# Side-chain substitutions in a minibinder against a Saganbacteria CARD domain

A binder to this site must cover a nonpolar surface while accommodating the charged side chains around it. The target, a CARD domain-containing protein from Saganbacteria, presents helices on which leucine, phenylalanine and methionine lie close to aspartate and arginine. All structures and outcomes described here are computed, not measured.

Target sequence: MADNDAIIKLQEDIKRFLEVYQVLSPEGKAQFEAQMAGAIKDRDEKTKKLYQALLQAAKDGREIEEAIEEMKKASSS

Starting minibinder: SDLNIPIAEAESQVAELQEEMAELEEEIRALEAEIARLEAEGSPGALAEAARLSSLVIVLEIRLFIKTVLVGTLYNFIKEEKEKEAAEHHH

Here is the predicted structure of the unmutated complex.
């Protein structure tokens, strides 16, 4: 694919997102979730579903492969 | 308290992320201009390339969003760590 480098970098960023969430205190997790909610509130529904899937994957402690699959499903509907 | 990294490292990561975000923003802007050019041309080849570039823009926008959230998270971490250190020195 012409965009392999971009996809690899996206995967690295998603992995870091998941890892950071896991190590936050309960207060840090609440602040993180509030940031996400504020950042997506004005986005279209497809975009909201994509980022909500990413946040849910972090909350569930999912590995990157599962997180990507959920994000793909959310963004294609 | 919870990222297990020194404050100085967190601050360095914020600066790096902000630089990467600026680069992403410029790249997205350039791609959007090229997409517009290709769509105005309208040939089947130009439209196929515009579609490919549009998919790339989506990827870059997701990266930009993630980095934005990470910056906010690191700022909060840095603030909390500095407040915790001050509290421990003042009892």
């Amino acid at each position: 694919m012409a965009d392999n480098d971009a996809i690899i970098k996206l995967q690295e960023d998603i992995k870091r997102f998941l890892e950071v969430y896991q190590v936050l205190s309960p207060e840090g997790k609440a602040q993180f979730e509030a940031q996400m909610a504020g950042a997506i509130k004005d986005r279209d529904e497809k975009t909201k579903k994509l980022y909500q899937a990413l946040l849910q994957a972090a909350k569930d402690g999912r590995e990157i492969e599962e997180a990507i699959e959920e994000m793909k499903k959310a963004s294609s509907s | 308290s919870d990222l297990n990294i020194p404050i100085a490292e967190a601050e360095s990561q914020v600066a790096e992320l902000q630089e990467e975000m600026a680069e992403l923003e410029e790249e997205i802007r350039a791609l959007e201009a090229e997409i517009a050019r290709l769509e105005a041309e309208g040939s089947p080849g130009a439209l196929a390339e515009a579609a490919r570039l549009s998919s790339l823009v989506i990827v870059l926008e997701i990266r930009l969003f993630i980095k934005t959230v990470l910056v906010g998270t690191l700022y909060n971490f840095i603030k909390e760590e500095k407040e915790k250190e001050a509290a421990e020195h003042h009892h």

The binder engages the target mainly through its second helix. Each variant is made from, and compared with, the best design so far. Substitutions always refer to the binder.

## E61Q/F65Y/I66V

On binder helix 2, Glu61 grazes target Tyr51, Phe65 covers target Met36, Ala39, Ile40 and Tyr51, and Ile66 meets target Asp13, Ile14, Phe17 and Leu54. Computationally, E61Q/F65Y/I66V binds far less favorably than the starting design.

Tyr65 hydrogen-bonds to target Arg43 but leaves Met36, Ala39 and Ile40, while the shorter Val66 loses Ile14 and Leu54. The polar contact probably cannot repay the lost nonpolar burial.

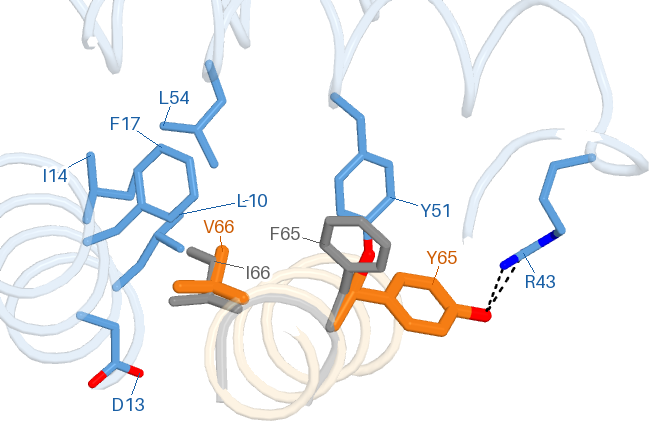
I66V and F65Y (old side chains gray, new orange) with target Ile14, Arg43, Tyr51 and Leu54 (blue). Dashes in these pictures mark polar contacts in a single prediction; the text follows the consensus of the predictions, so the two can differ.

## R63N/F65I/V69F

Besides Phe65, this variant replaces binder Arg63, which lies along target Lys9 and Leu10 and pairs with Asp13, and binder Val69, which touches target Phe17, Phe32 and Met36. When R63N/F65I/V69F is introduced, predicted binding is greatly weakened.

Phe69 reaches additional target residues, including Val20 and Tyr21, but Ile65 loses Ala39 and the neutral Asn63 cannot form a salt bridge. Leaving Asp13 less well compensated is one plausible cost.

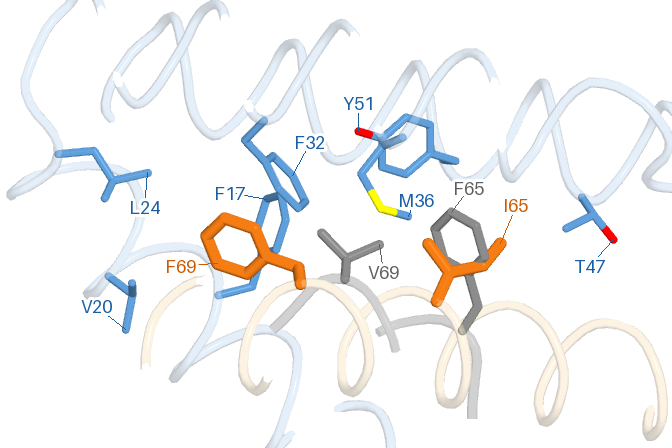
V69F and F65I with target Phe17, Phe32, Met36 and Tyr51.

## Q13A/I62M/L70W

Gln13, on binder helix 1, hydrogen-bonds to target Arg16. On helix 2, Ile62 contacts target Leu10, Leu50 and Tyr51, and Leu70 contacts target Arg16 and Val20. Calculations indicate that Q13A/I62M/L70W disfavors complex formation.

Ala13 gives up the hydrogen bond, Met62 loses Tyr51, and the bulkier Trp70 finds no new partner. Any of these could contribute.

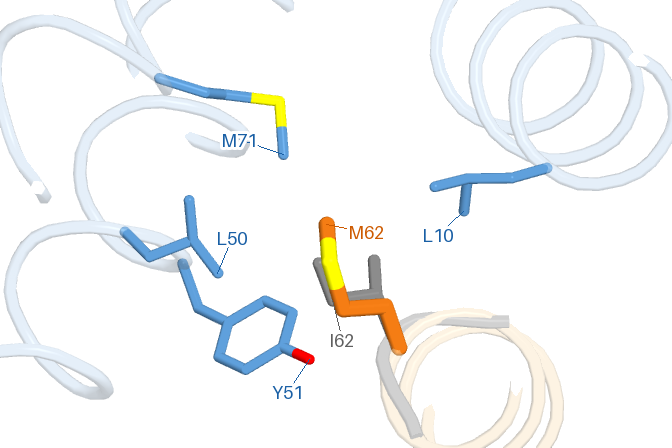
I62M with target Leu10, Leu50 and Tyr51.

## I62T/L74Y/E80K

Binder Ile62 rests against target Leu10, Leu50 and Tyr51. Farther along helix 2, Leu74 skims target Arg16, and Glu80 lies near the like-charged target Glu27. One would expect I62T/L74Y/E80K to bind more tightly, and it becomes the best design so far.

Thr62 retains Leu10 and Tyr51, Tyr74 hydrogen-bonds to Arg16, and Lys80 forms a salt bridge with Glu27. Turning repulsion into attraction may help, although no substitution is isolated.

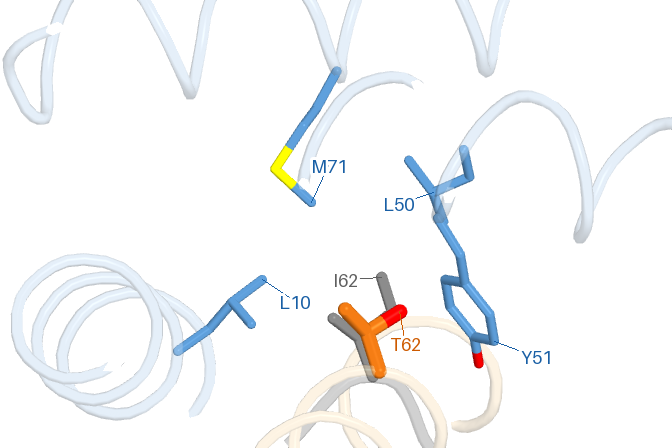
I62T with target Leu10, Leu50 and Tyr51.

## A8P/F65M

Ala8, on binder helix 1, has no lasting target contact, whereas Phe65 covers target Met36, Ala39, Ile40 and Tyr51. The predicted consequence of A8P/F65M is strengthened binding, and both substitutions are carried forward.

Pro8 also lacks a partner, and Met65 keeps all but Ile40. Flexible, nonpolar methionine may fit this patch more comfortably, but the contacts alone do not explain the gain.

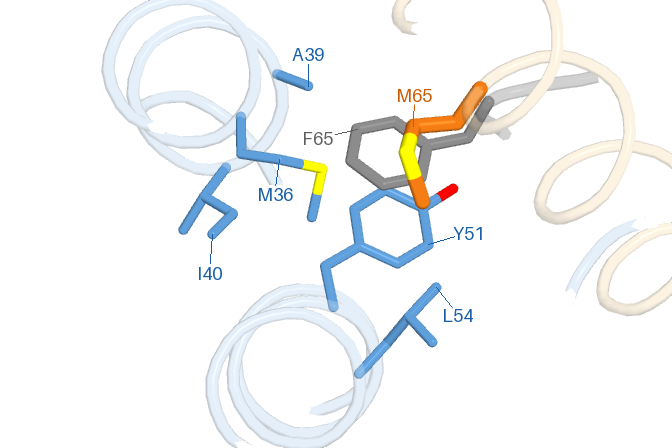
F65M with target Met36, Ala39, Ile40 and Tyr51.

## T73Y/K80E

Binder Thr73 sits against target Leu24 and Phe32, while Lys80 now only brushes target Glu27 and Gln31. T73Y/K80E makes modelled binding much weaker.

Tyr73 keeps the same partners, Glu80 grazes Gln31, and binder Tyr74 loses its hydrogen bond. The ring may crowd a space suited to threonine, and restoring negative charge near Glu27 may add a penalty.

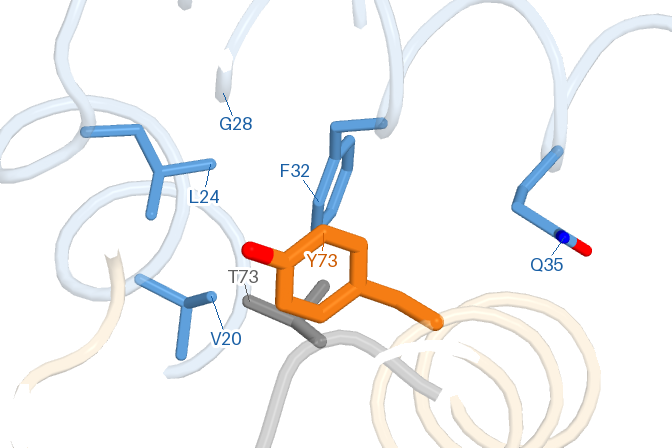
T73Y with target Val20, Leu24 and Phe32.

## E25K/Y74L

Glu25, on binder helix 1, makes no persistent contact, and Tyr74 hydrogen-bonds to target Arg16. Computationally, the binder carrying E25K/Y74L binds comparably to the best design so far, which is retained.

Neither new residue engages the target, suggesting that the Tyr74 hydrogen bond is dispensable.

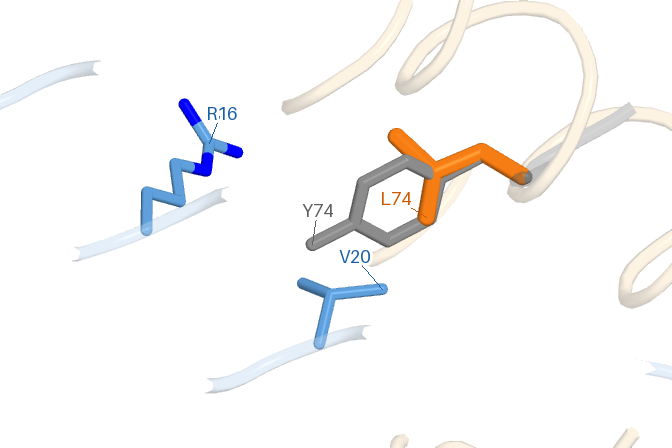
Y74L with target Arg16 and Val20.

## L31N/E39R/Y74L

Binder Tyr74, the partner of target Arg16, is replaced again, now with the noncontacting Leu31 and Glu39 of binder helix 1. When L31N/E39R/Y74L is introduced, predicted binding is essentially unchanged, and the variant is not kept.

No replacement makes a stable contact. This second result suggests that the earlier gain from I62T/L74Y/E80K owes more to position 62 or 80.

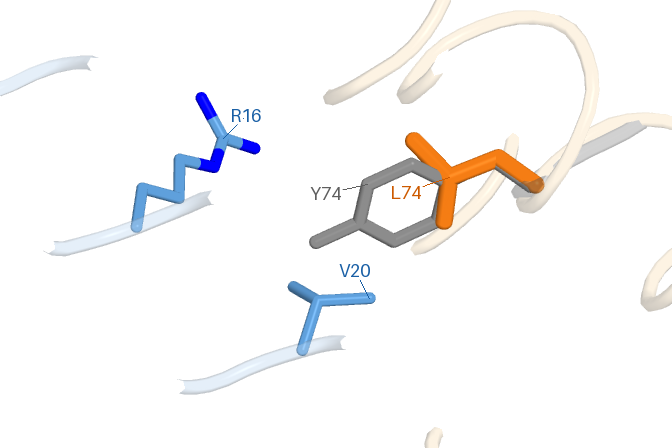
Y74L beside target Arg16 and Val20.

## R63Y/K67S

Binder Arg63 and Lys67, one helical turn apart, both form salt bridges with target Asp13. Calculations indicate that R63Y/K67S strongly disfavors complex formation.

Tyr63 lies against target Lys9, Leu10 and Asp13, and Ser67 hydrogen-bonds to Asp13, which now also has binder Glu20 nearby. Neutral side chains apparently cannot replace the positive charges around this carboxylate.

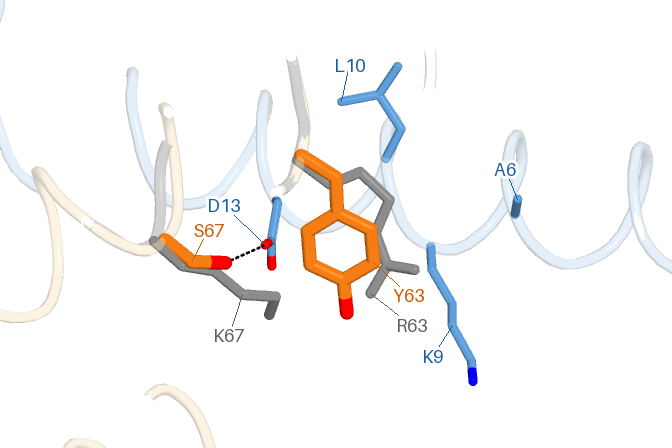
R63Y and K67S with target Lys9, Leu10 and Asp13.

## E61K/I66V/L70Y

In the best design so far, Glu61 pairs with target Arg43, Ile66 meets target Asp13, Ile14, Phe17 and Leu54, and Leu70 touches target Arg16 and Val20. One would expect E61K/I66V/L70Y to bind far more weakly.

The binder cannot be placed reliably, so its new contacts are unknown. Charge reversal beside Arg43 and disturbed central packing remain conjectures.

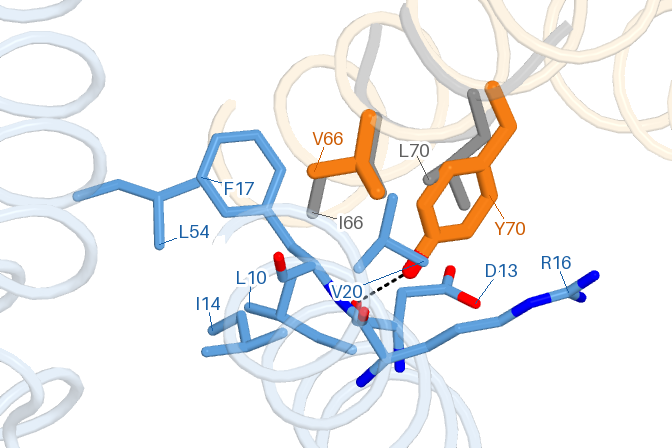
I66V and L70Y with target Ile14, Arg16, Phe17 and Val20.

## G72L/T73S

On binder helix 2, Gly72 scarcely reaches target Gln35, and Thr73 contacts target Leu24 and Phe32. The computed consequence of G72L/T73S is weakened binding.

Leu72 settles against Gln35, but Ser73 only grazes Phe32 and Gln35. Threonine's methyl group may supply nonpolar contact that the added leucine does not replace.

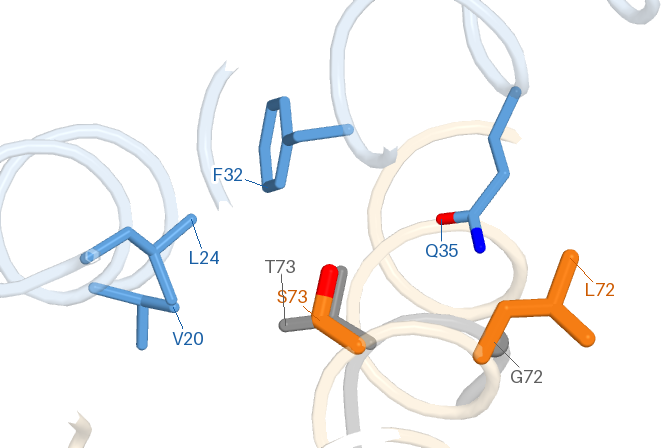
T73S and G72L with target Leu24, Phe32 and Gln35.

## R63L/V69M

Binder Arg63 pairs with target Asp13, and Val69 now touches target Phe32, Gln35 and Met36. R63L/V69M makes predicted binding much weaker.

Met69 adds target Phe17, although binder Thr73 loses Phe32. Leu63 contacts target Lys9, Leu10 and Asp13, probably covering the carboxylate without balancing its charge.

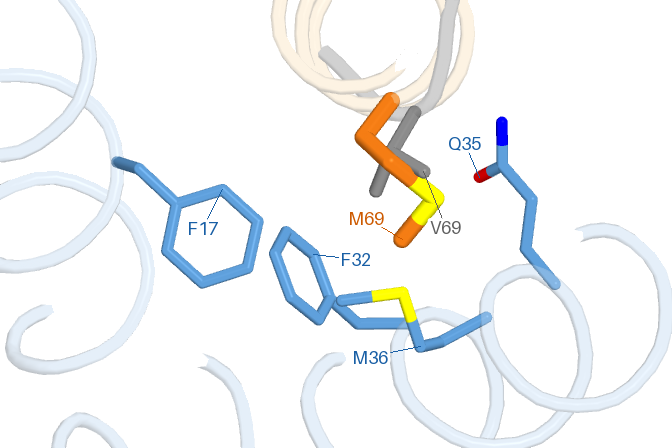
V69M with target Phe17, Phe32, Gln35 and Met36.

## E61K/M65L/T73I

Binder Glu61 pairs with target Arg43, Met65 covers target Met36, Ala39 and Tyr51, and Thr73 meets target Leu24 and Phe32. Computationally, E61K/M65L/T73I binds far less favorably than the best design so far.

Lys61 has no partner, Leu65 loses Met36, and Ile73 exchanges Leu24 for target Val20. Binder Thr62 and Ile66 also lose contacts, suggesting a disturbance spread along the helix.

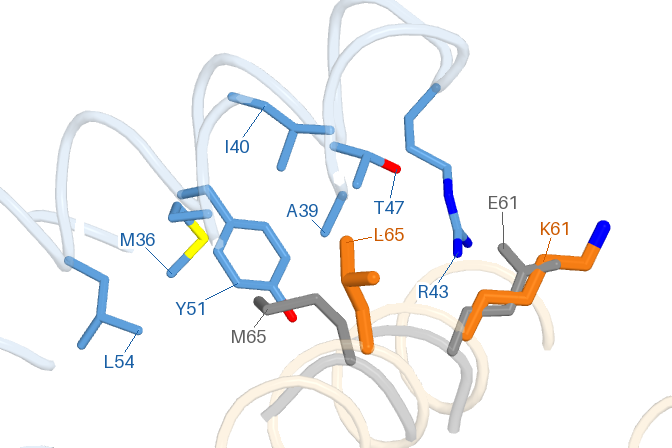
M65L and E61K with target Met36, Arg43 and Tyr51.

## S1L/L70Y

The binder's terminal Ser1 brushes target Val23 and Ser25, while Leu70 rests on target Arg16 and Val20. When S1L/L70Y is introduced, modelled binding is greatly weakened.

Leu1 now contacts Val20, while Tyr70 leaves it and hydrogen-bonds to the backbone of target Phe17. Binder Gln13 and Leu17 both lose Arg16. An aromatic ring at position 70 may displace its neighbors, consistent with the earlier tryptophan and tyrosine variants.

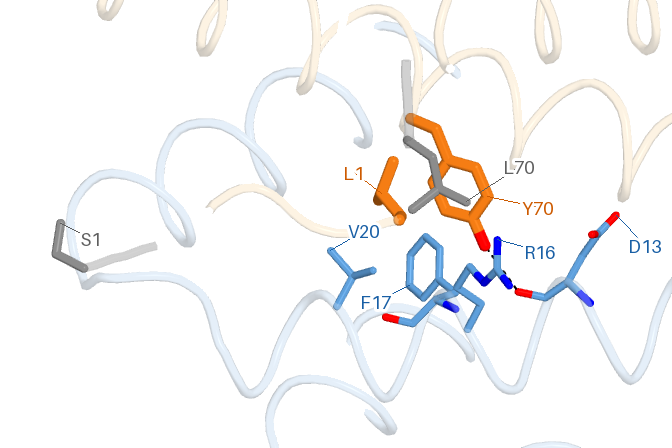
L70Y and S1L with target Arg16, Phe17 and Val20.

## P6S/E19R/E83A

Binder Pro6 in the opening loop, Glu19 on helix 1 and Glu83 on helix 2 all lack lasting target contacts. Calculations indicate that P6S/E19R/E83A is roughly neutral toward complex formation, and it is not adopted.

The replacements likewise stay out of the interface, which probably explains the tolerance.

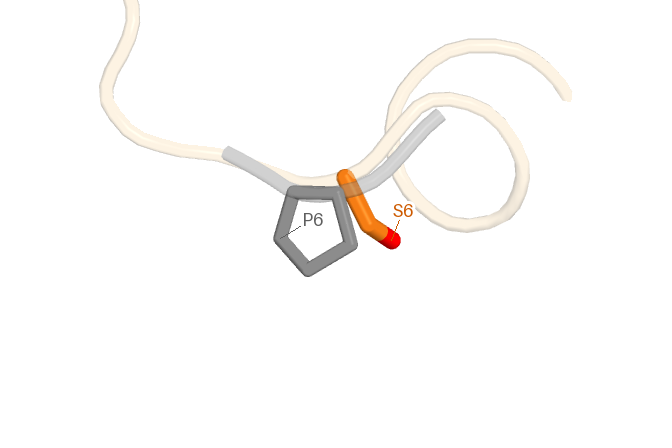
P6S, with no target residue near enough to draw.

## R63I/I66L

Binder Arg63 forms its salt bridge with target Asp13, and Ile66 meets target Asp13, Ile14, Phe17 and Leu54. One would expect R63I/I66L to bind far more weakly.

Leu66 preserves those partners, whereas Ile63 touches only target Lys9 and Leu10. The lost salt bridge, common to every Arg63 replacement, is the likelier cause, though leucine's different branching may also matter.

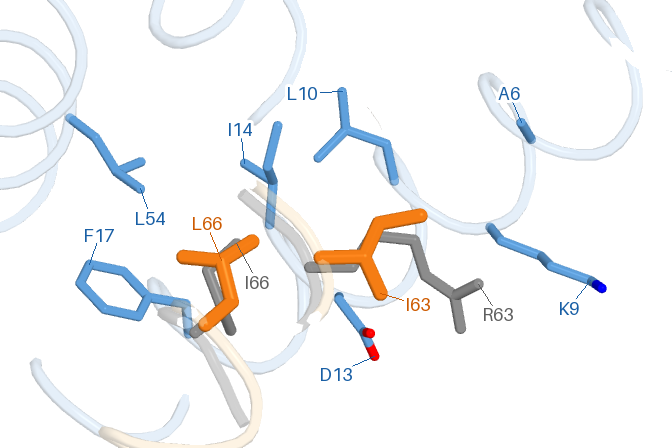
I66L and R63I with target Leu10, Asp13, Phe17 and Leu54.

## The resulting design and the target's preferences

The best design overall carries A8P/I62T/F65M/L74Y/E80K. It is predicted to bind better than the starting design, with a confidently modelled interface.

Final sequence: SDLNIPIPEAESQVAELQEEMAELEEEIRALEAEIARLEAEGSPGALAEAARLSSLVIVLETRLMIKTVLVGTYYNFIKKEKEKEAAEHHH

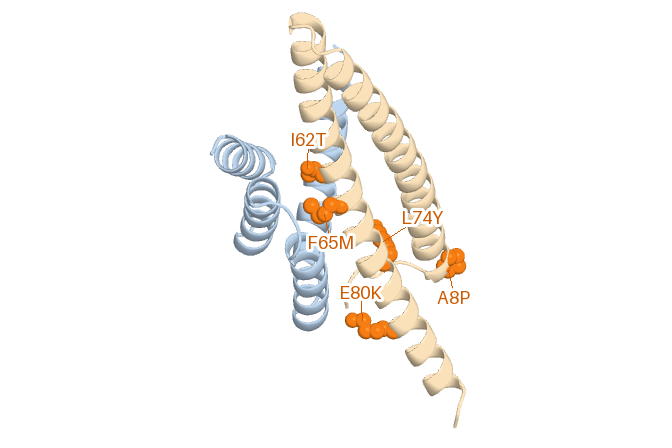
The final complex, with the target pale blue, the binder pale orange and the substituted side chains as orange spheres.

The predictions favor a helix with a largely nonpolar face bordered by complementary charges. Because substitutions always come in groups, the preferences of single positions are inferred. The most consistent is Arg63, which joins binder Lys67 in pairing with target Asp13. Binder Glu61 complements target Arg43, and lysine appears preferable to glutamate at position 80, near target Glu27. Binder Asp2, Leu3, Arg52 and Val59 also contact the target but remain untested.

Along the nonpolar face, the predictions favor moderately sized binder side chains: Thr62, Met65, Ile66, Val69, Leu70 and Thr73. They disfavor variants that remove positive charge beside target Asp13, shorten position 66 or 73, or put aromatic rings at 69, 70 or 73. Position 74 accepts either tyrosine or leucine. At this site, an added contact appears less valuable than preserving the existing packing and charge pairing.